# Nanobody replacements against a DUF2493 domain-containing protein

The target was a DUF2493 domain-containing protein from Bacillota.

Target sequence: MKVAVIGSRSLHINIAPFLPPETTMLISGGASGIDRQAEICARANHIPIRVFLPDYRRYPPKIAPLLRNQQIVAACDLVLAIWDGRSRGTKYTIEYAQKIGKPVDLRLFTHMSGSKSWSK

Starting nanobody, numbered sequentially rather than by an antibody scheme: DVQLQESGGGSVQAGGSLTLSCTASGLNFALSINGWYRQAPGKERELIATILPLGITDYKDSVQGRFIITRDNTGDNTKSTVTLQMNRLKPEDTAVYYCNTERVENPPQTWGQGTRVTVSS

Folding the sequences together gives this model.
């Protein structure tokens, strides 16, 4: 099973406990946060990883990361989404996966401290 | 193969409006990246408007606020239309306009033949 690991740049959660036992490859976007945790997890557990990067030569900054995320969703069997509930790129990717019928395992992590501060 | 057909070009006075259309058969535009490009004489082709799945749009600064990209995907997904509404046209908007479609998992891009827009002062 190829698992796309997507999520918020603000989150730094060990993603290994959320992976299905039948996982054979990770797919990541090469950004910070959850994308970085996927690379760390792949190395620590000897899982192959494929990284997709935005094409800023072809597309504007608003568009290129979203298109990269669509490529990630298209290449996987399952989307594992680790989301802070606020990042718009992760929201878009979840909605895109749902629209094309790709299975999504959503794990929501909100940091609430009694103020409006959020982890970045 | 997917075929794109562009229409709606022509001549208009400065300050006028035109609507360009791009129609495809056998393609679900809801899952495609669609763009409008233009090429003025002696210039490189430039991307001026983009629409993504789920309806996110982006515009080049020179057309922002004047041009509107929309997409209509009827329920059977066998015929789709992408539209460029062009308002407050300027002589600098004179170009051949091309529509484009690309599927995320299966490039290459597919292009129309172009439609000429001429804006007179």
């Amino acid at each position: 099973m190829k698992v796309a690991v997507i999520g918020s740049r603000s989150l730094h959660i060990n993603i290994a406990p959320f992976l299905p036992p039948e996982t054979t490859m990770l797919i990541s976007g090469g950004a910070s946060g959850i994308d970085r945790q996927a690379e760390i997890c792949a190395r620590a557990n000897h899982i192959p990883i494929r990284v997709f990067l935005p094409d800023y030569r072809r597309y504007p900054p608003k568009i290129a990361p979203l298109l990269r995320n669509q490529q990630i969703v298209a290449a996987c069997d399952l989307v594992l989404a680790i989301w802070d509930g606020r990042s718009r790129g992760t929201k878009y990717t979840i909605e895109y996966a749902q629209k094309i019928g790709k299975p999504v395992d959503l794990r929501l992590f909100t940091h609430m401290s009694g103020s409006k501060s959020w982890s970045k | 193969d997917v075929q794109l057909q562009e229409s709606g070009g022509g001549s208009v006075q400065a300050g006028g409006s035109l609507t360009l259309s791009c129609t495809a058969s056998g393609l679900n535009f809801a899952l495609s990246i669609n763009g409008w490009y233009r090429q003025a004489p002696g210039k490189e082709r430039e991307l001026i408007a983009t629409i993504l799945p789920l309806g996110i749009t982006d515009y080049k600064d020179s057309v922002q606020g004047r041009f509107i990209i929309t997409r209509d995907n009827t329920g059977d997904n066998t015929k789709s239309t992408v539209t460029l509404q062009m308002n407050r046209l300027k002589p600098e908007d004179t170009a051949v306009y091309y529509c484009n479609t690309e599927r995320v998992e299966n490039p290459p891009q597919t292009w129309g033949q172009g439609t000429r827009v001429t804006v007179s002062s």

All structures and binding effects described here were predicted by a model, not measured in experiments.

## CDR2, CDR1 and the target helices

The first trial combined T50→L, L52→G and P53→R in the binder's CDR2, and predicted affinity was far lower than for the starting design, which remained the baseline. L52 had rested against target I63, L66, L67 and Y92, and P53 against target Q70 and Y96, while T50 only grazed target I63. The variant could not be placed reliably, so its contacts were unknown. Glycine probably left a hydrophobic patch uncovered, and arginine may have been hard to accommodate beside it.

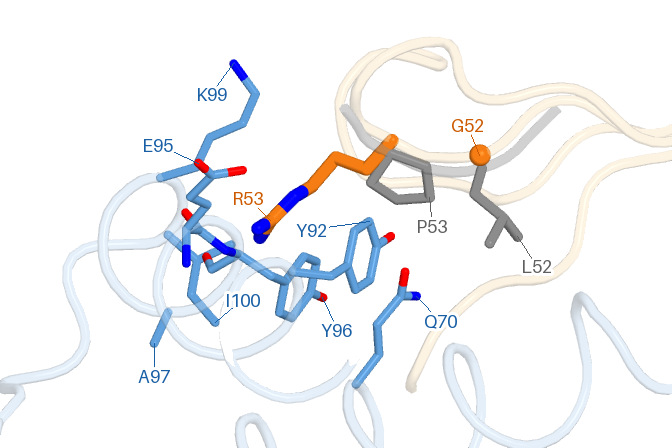
Binder P53→R and L52→G are overlaid on the earlier pose near target Q70, Y92 and Y96, with old side chains gray, new ones orange and target residues blue. Throughout, dashed lines are the polar contacts of just the one model drawn; some don't hold up in repeat predictions, and the text doesn't count them.

With T50→A, L54→I and D58→S, the nanobody was predicted to bind much more weakly. Binder L54 had lain across target Y92, E95, Y96 and K99, and binder D58 against target P60 and I63. No dependable pose emerged. Isoleucine is as hydrophobic as leucine but branches closer to the backbone, so shape may have mattered, although the other replacements could also have been responsible.

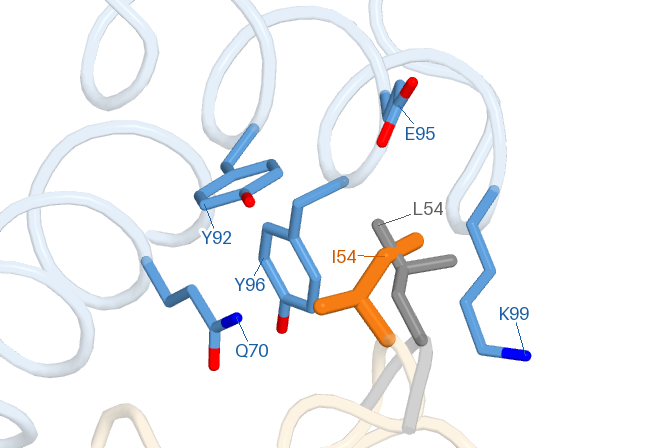
Binder L54→I is shown with target Y92, E95, Y96 and K99.

Pairing A30→G with L54→H made the design far less likely to bind, by the model. Binder A30, in CDR1, had only brushed target K99, which left L54 as the likelier cause. Histidine's rigid, polar ring may have been a poor substitute for leucine against the target's tyrosines, but the modelled complex was too uncertain to show this.

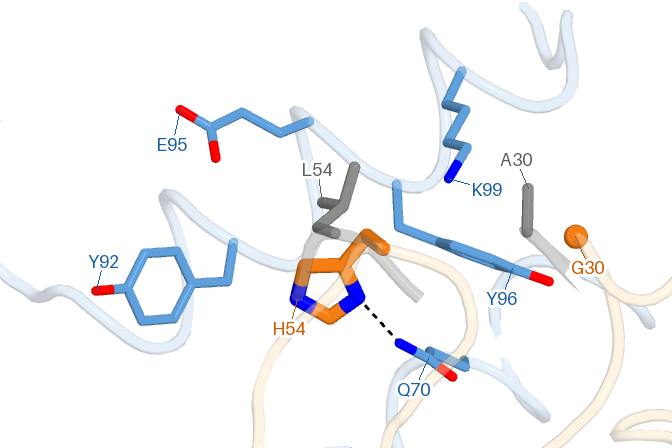
Binder L54→H and A30→G appear beside target Y92, Y96 and K99.

The next trial made A30→L, S32→T and I33→V in CDR1, a set expected to enhance affinity. Where alanine had hardly reached the target, L30 packed against target K99 and I100 and formed a backbone hydrogen bond with target Y96. Binder position 32 still had no lasting contact, and V33 kept isoleucine's contact with target L67, which also gained binder V104 as a partner while losing L52. Leucine can cover both an isoleucine and the hydrocarbon stem of a lysine, a plausible source of the gain, though no variant isolated it. All three replacements were carried forward as the new baseline.

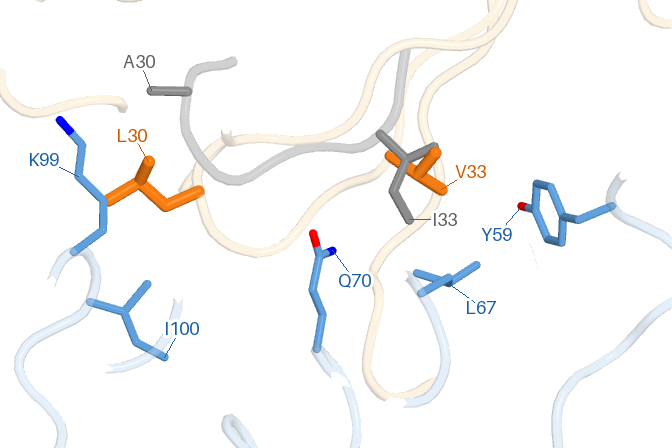
Binder I33→V and A30→L are drawn with target Y59, L67, K99 and I100.

Predicted affinity was much lower when L31→I, L52→K and D58→Y were added to that baseline. Binder L31 had touched target I100, L52 had covered target I63 and L66, and D58 had sat against target P60, K62 and I63. The model found no convincing arrangement for the variant. Burying lysine's charge against aliphatic side chains is generally costly, and may have been so here.

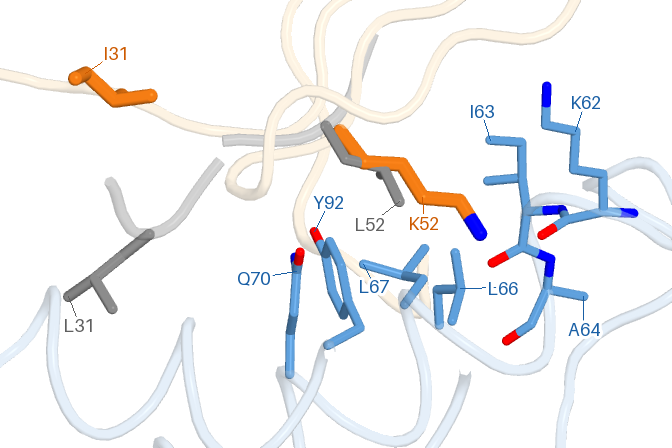
Binder L31→I and L52→K are superimposed on the earlier pose, with target I63, L66, L67 and Y92.

L54→R, I56→N and V104→D together were predicted to be strongly deleterious. Each put a polar or charged group in place of a hydrophobic contact: L54 on the target helix running from Y92 to K99, I56 on target L66 and Y92, and CDR3's V104 on target L67 and Q70. The loss of nonpolar packing was a reasonable explanation, but there was no trustworthy pose, and the three effects could not be separated.

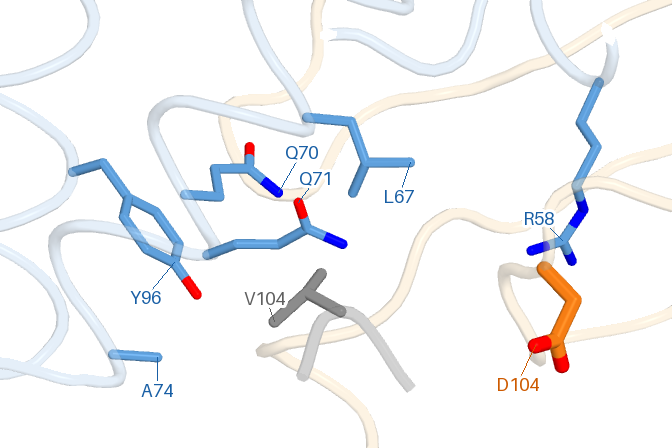
Binder V104→D is laid onto the earlier pose near target L67, Q70 and Q71.

A trial of L54→V, D58→Y and Q109→L was expected to reduce affinity sharply. V54 still reached target Y96 but no longer Y92, E95 or K99. Binder Y58 met the same residues as the aspartate had, and L109 settled against target R58, which glutamine had only skimmed. Backbone hydrogen bonds from binder L30 to target Y96 and from binder T57 to target K62 also disappeared. Valine seemed too short to span the surface that leucine had covered.

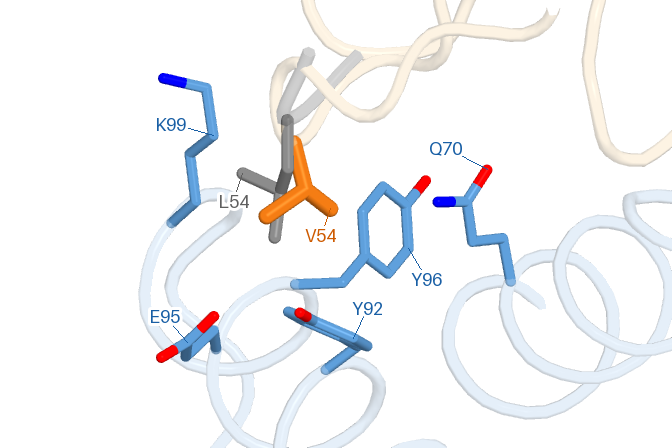
Binder L54→V is shown among target Q70, Y92, E95, Y96 and K99.

The variant carrying L31→N and L52→A was predicted to bind far more weakly. N31 traded packing on target I100 for a hydrogen bond to target Y96, and A52 kept target I63 but lost L66. Binder L47 picked up target P60, while binder P53 parted from target Y96 and binder D58 from target K62. The new hydrogen bond apparently could not repay the lost hydrophobic packing.

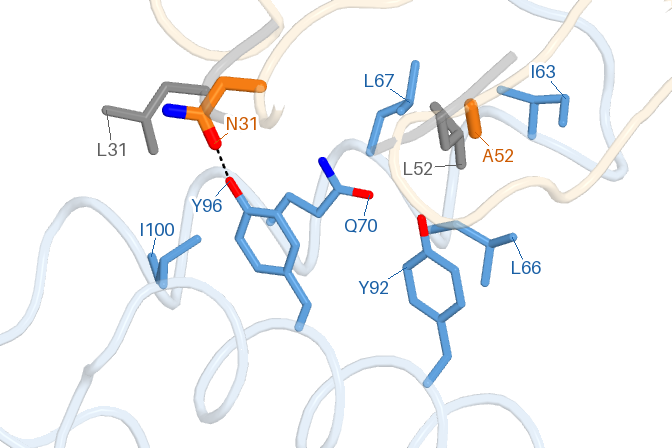
Binder L52→A and L31→N appear with target I63, L66, Y96 and I100.

For L31→K with L54→V, predicted affinity was lower. K31 still lay against target I100, presumably through its hydrocarbon stem, while V54 held target Y92 and Y96 but lost E95 and K99. The drop was smaller than in the earlier L54→V trial, suggesting that the accompanying replacements influenced its size. In both trials, valine covered less of the helix.

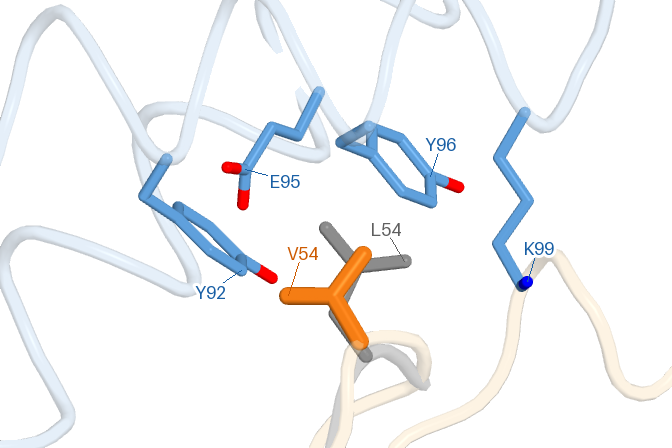
Binder L54→V is drawn beside target Y92, E95, Y96 and K99.

Combining L52→N and D58→S left the nanobody much less likely to bind, by the model. The original residues had together covered target P60, K62, I63 and L66, and the variant had no well-defined position on the target. Asparagine is close to leucine in size, so the result was consistent with binder position 52 needing nonpolar character as well as bulk, though serine may have contributed.

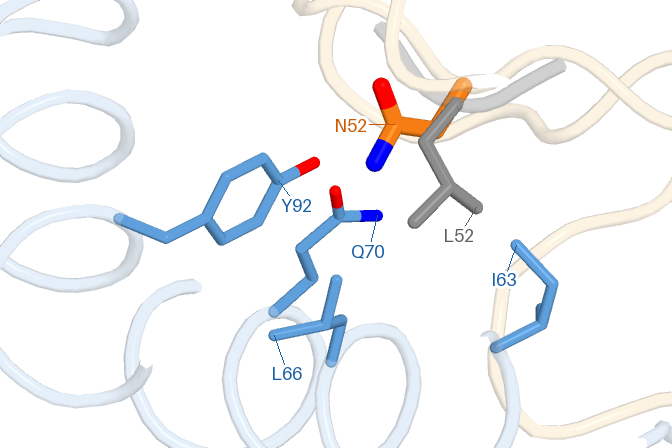
Binder L52→N is overlaid on the earlier pose beside target I63, L66 and Y92.

With L31→F and P53→A, the nanobody was predicted to bind more tightly. F31 kept the contact with target I100. A53 gave up proline's contact with target Q70, stayed against target Y96 and gained a backbone hydrogen bond to target Y92. Binder Q109 also came to rest on target R58. Removing the proline ring may have let the CDR2 backbone adjust, and phenylalanine offered a broader nonpolar face, but neither was tested alone. Both replacements joined the baseline.

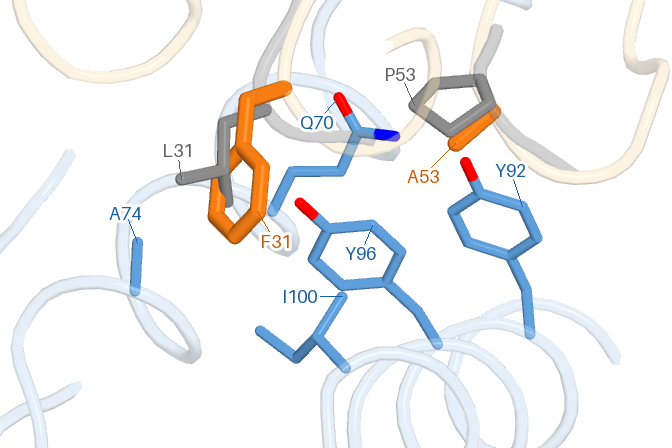
Binder P53→A and L31→F are shown with target Q70, Y92, Y96 and I100.

## CDR3 at the target's R58 loop, and CDR2 around I56

In CDR3, E102→F and R103→S were predicted to be highly deleterious. Binder E102 had formed a salt bridge with target R58 and a hydrogen bond with target Y59, whereas F102 merely leaned on that tyrosine. Binder position 103 had no stable target contact before or after. Farther away, binder L30 and A53 lost their backbone hydrogen bonds, and V33 lost its contact with target Y59. Leaving target R58 without an acidic partner may have been costly, although an indirect effect of R103→S remained possible.

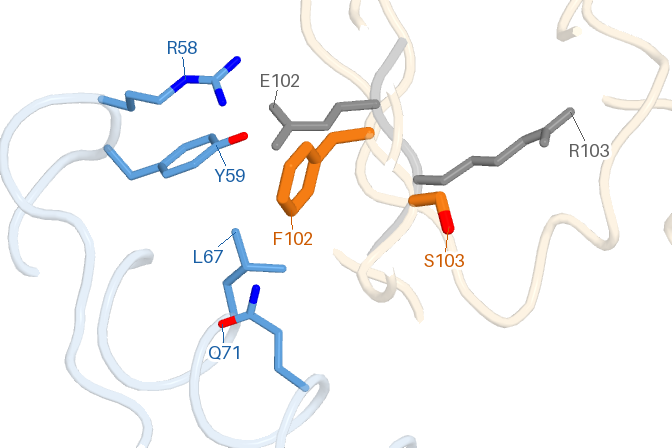
Binder E102→F and R103→S appear near target R58, Y59 and L67.

The CDR2 pair L54→V and I56→L was expected to reduce affinity greatly. V54 retained target E95 and Y96 but lost Y92 and K99. L56 kept isoleucine's partners, target L66 and Y92, and added K62, while binder F31 gained target A74. However, binder A53 lost its hydrogen bond to target Y92, and V33 lost target Y59. The added contacts did not appear to make up for shortening L54.

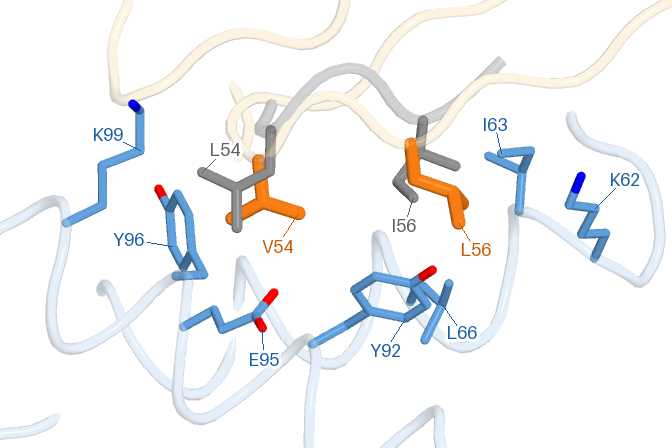
Binder L54→V and I56→L are drawn with target K62, L66, Y92 and Y96.

A trial of P108→V and Q109→E was predicted to be neutral, so the baseline was kept. Neither residue at binder position 108 engaged the target consistently. E109 stayed against target R58 and added a salt bridge to it, while binder E105 lost its contact with target A74. Because binder E102 already paired with that arginine, another acid perhaps had little to add.

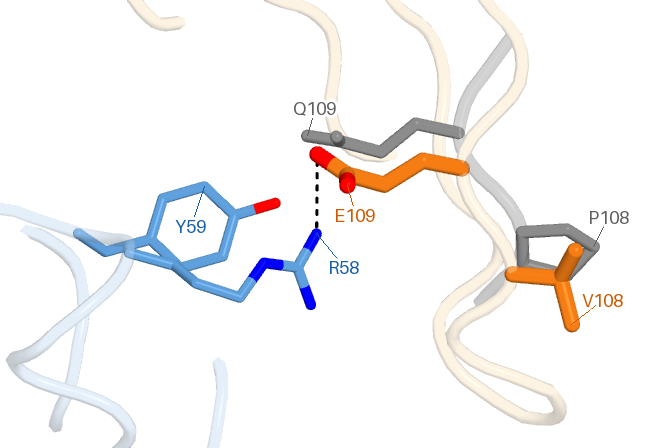
Binder Q109→E and P108→V are shown with target R58 and Y59.

Predicted affinity was far lower after V33→A and I56→A. V33 had touched target Y59 and L67, but alanine scarcely reached the latter. A56 lost target L66 and Y92 and found no other steady partner. Binder L52 gained contact with target Y92, while A53 lost its hydrogen bond to that residue. Both alanines were probably too small to fill the space against the target.

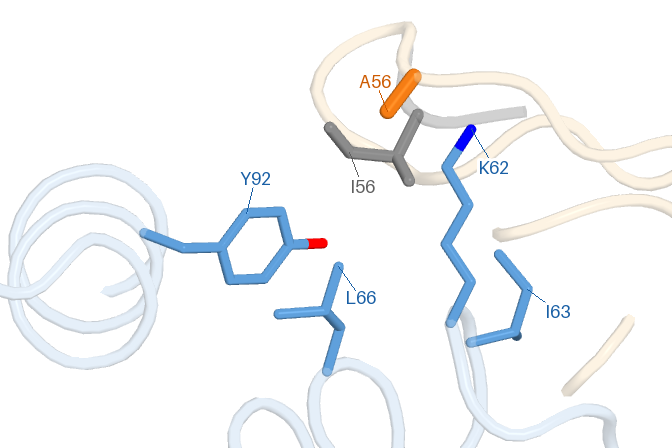
Binder I56→A appears beside target K62, I63, L66 and Y92.

Together, I56→V, E102→F and Q109→E left predicted affinity about the same, and they were not carried forward. V56 preserved the packing on target L66 and Y92. F102 gave up glutamate's bonds to target R58 and Y59 and lay against target L67, while E109 supplied a salt bridge to target R58. Binder L47 gained target Y59, and binder E105 lost target A74. The contrast with the earlier E102→F trial suggested that either binder position could provide the acid. That remained an inference, since this variant also kept R103 and changed I56.

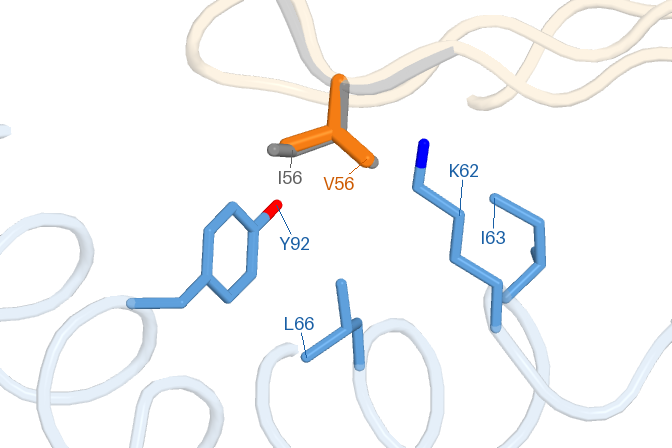
Binder I56→V is drawn with target K62, I63, L66 and Y92.

## The interface as a whole

The best design carried A30→L, L31→F, S32→T, I33→V and P53→A. It was predicted to bind much more tightly than the starting nanobody, with a confidently modelled interface.

Final sequence: DVQLQESGGGSVQAGGSLTLSCTASGLNFLFTVNGWYRQAPGKERELIATILALGITDYKDSVQGRFIITRDNTGDNTKSTVTLQMNRLKPEDTAVYYCNTERVENPPQTWGQGTRVTVSS

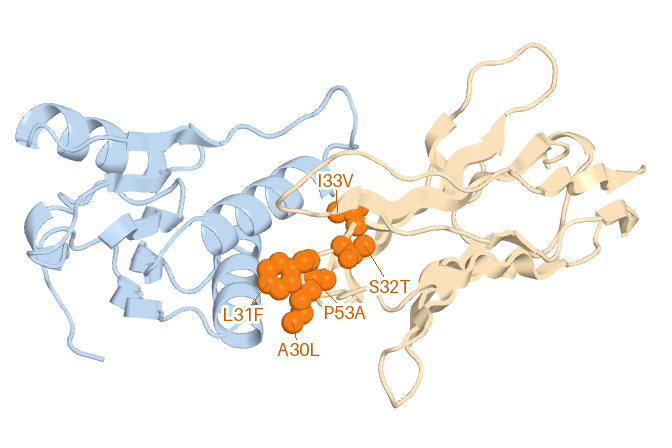
The whole final complex shows the target in pale blue and the binder in pale orange, with side chains that differ from the start as orange spheres.

The predictions favored a hydrophobic CDR2 against the target helices: L52 on target I63, L54 across target Y92, E95, Y96 and K99, and isoleucine or valine at 56 on target L66 and Y92. Alanine at 53 came with a backbone hydrogen bond to target Y92. In CDR1, they favored large nonpolar residues at 30 and 31 over target I100, with valine at 33 joining CDR3's V104 on target L67. They also favored an acidic partner for target R58, supplied by binder E102 or possibly E109.

The changes to avoid, by the model, were shortening L52 or L54, making either polar or charged, trimming positions 33 and 56 together to alanine, and leaving target R58 unpaired. Keeping binder D58 was the cautious choice, although it was only ever replaced alongside L52 or L54. Because every trial combined replacements, the firmest lesson was the most repeated one: predicted affinity fell whenever either of those leucines was replaced.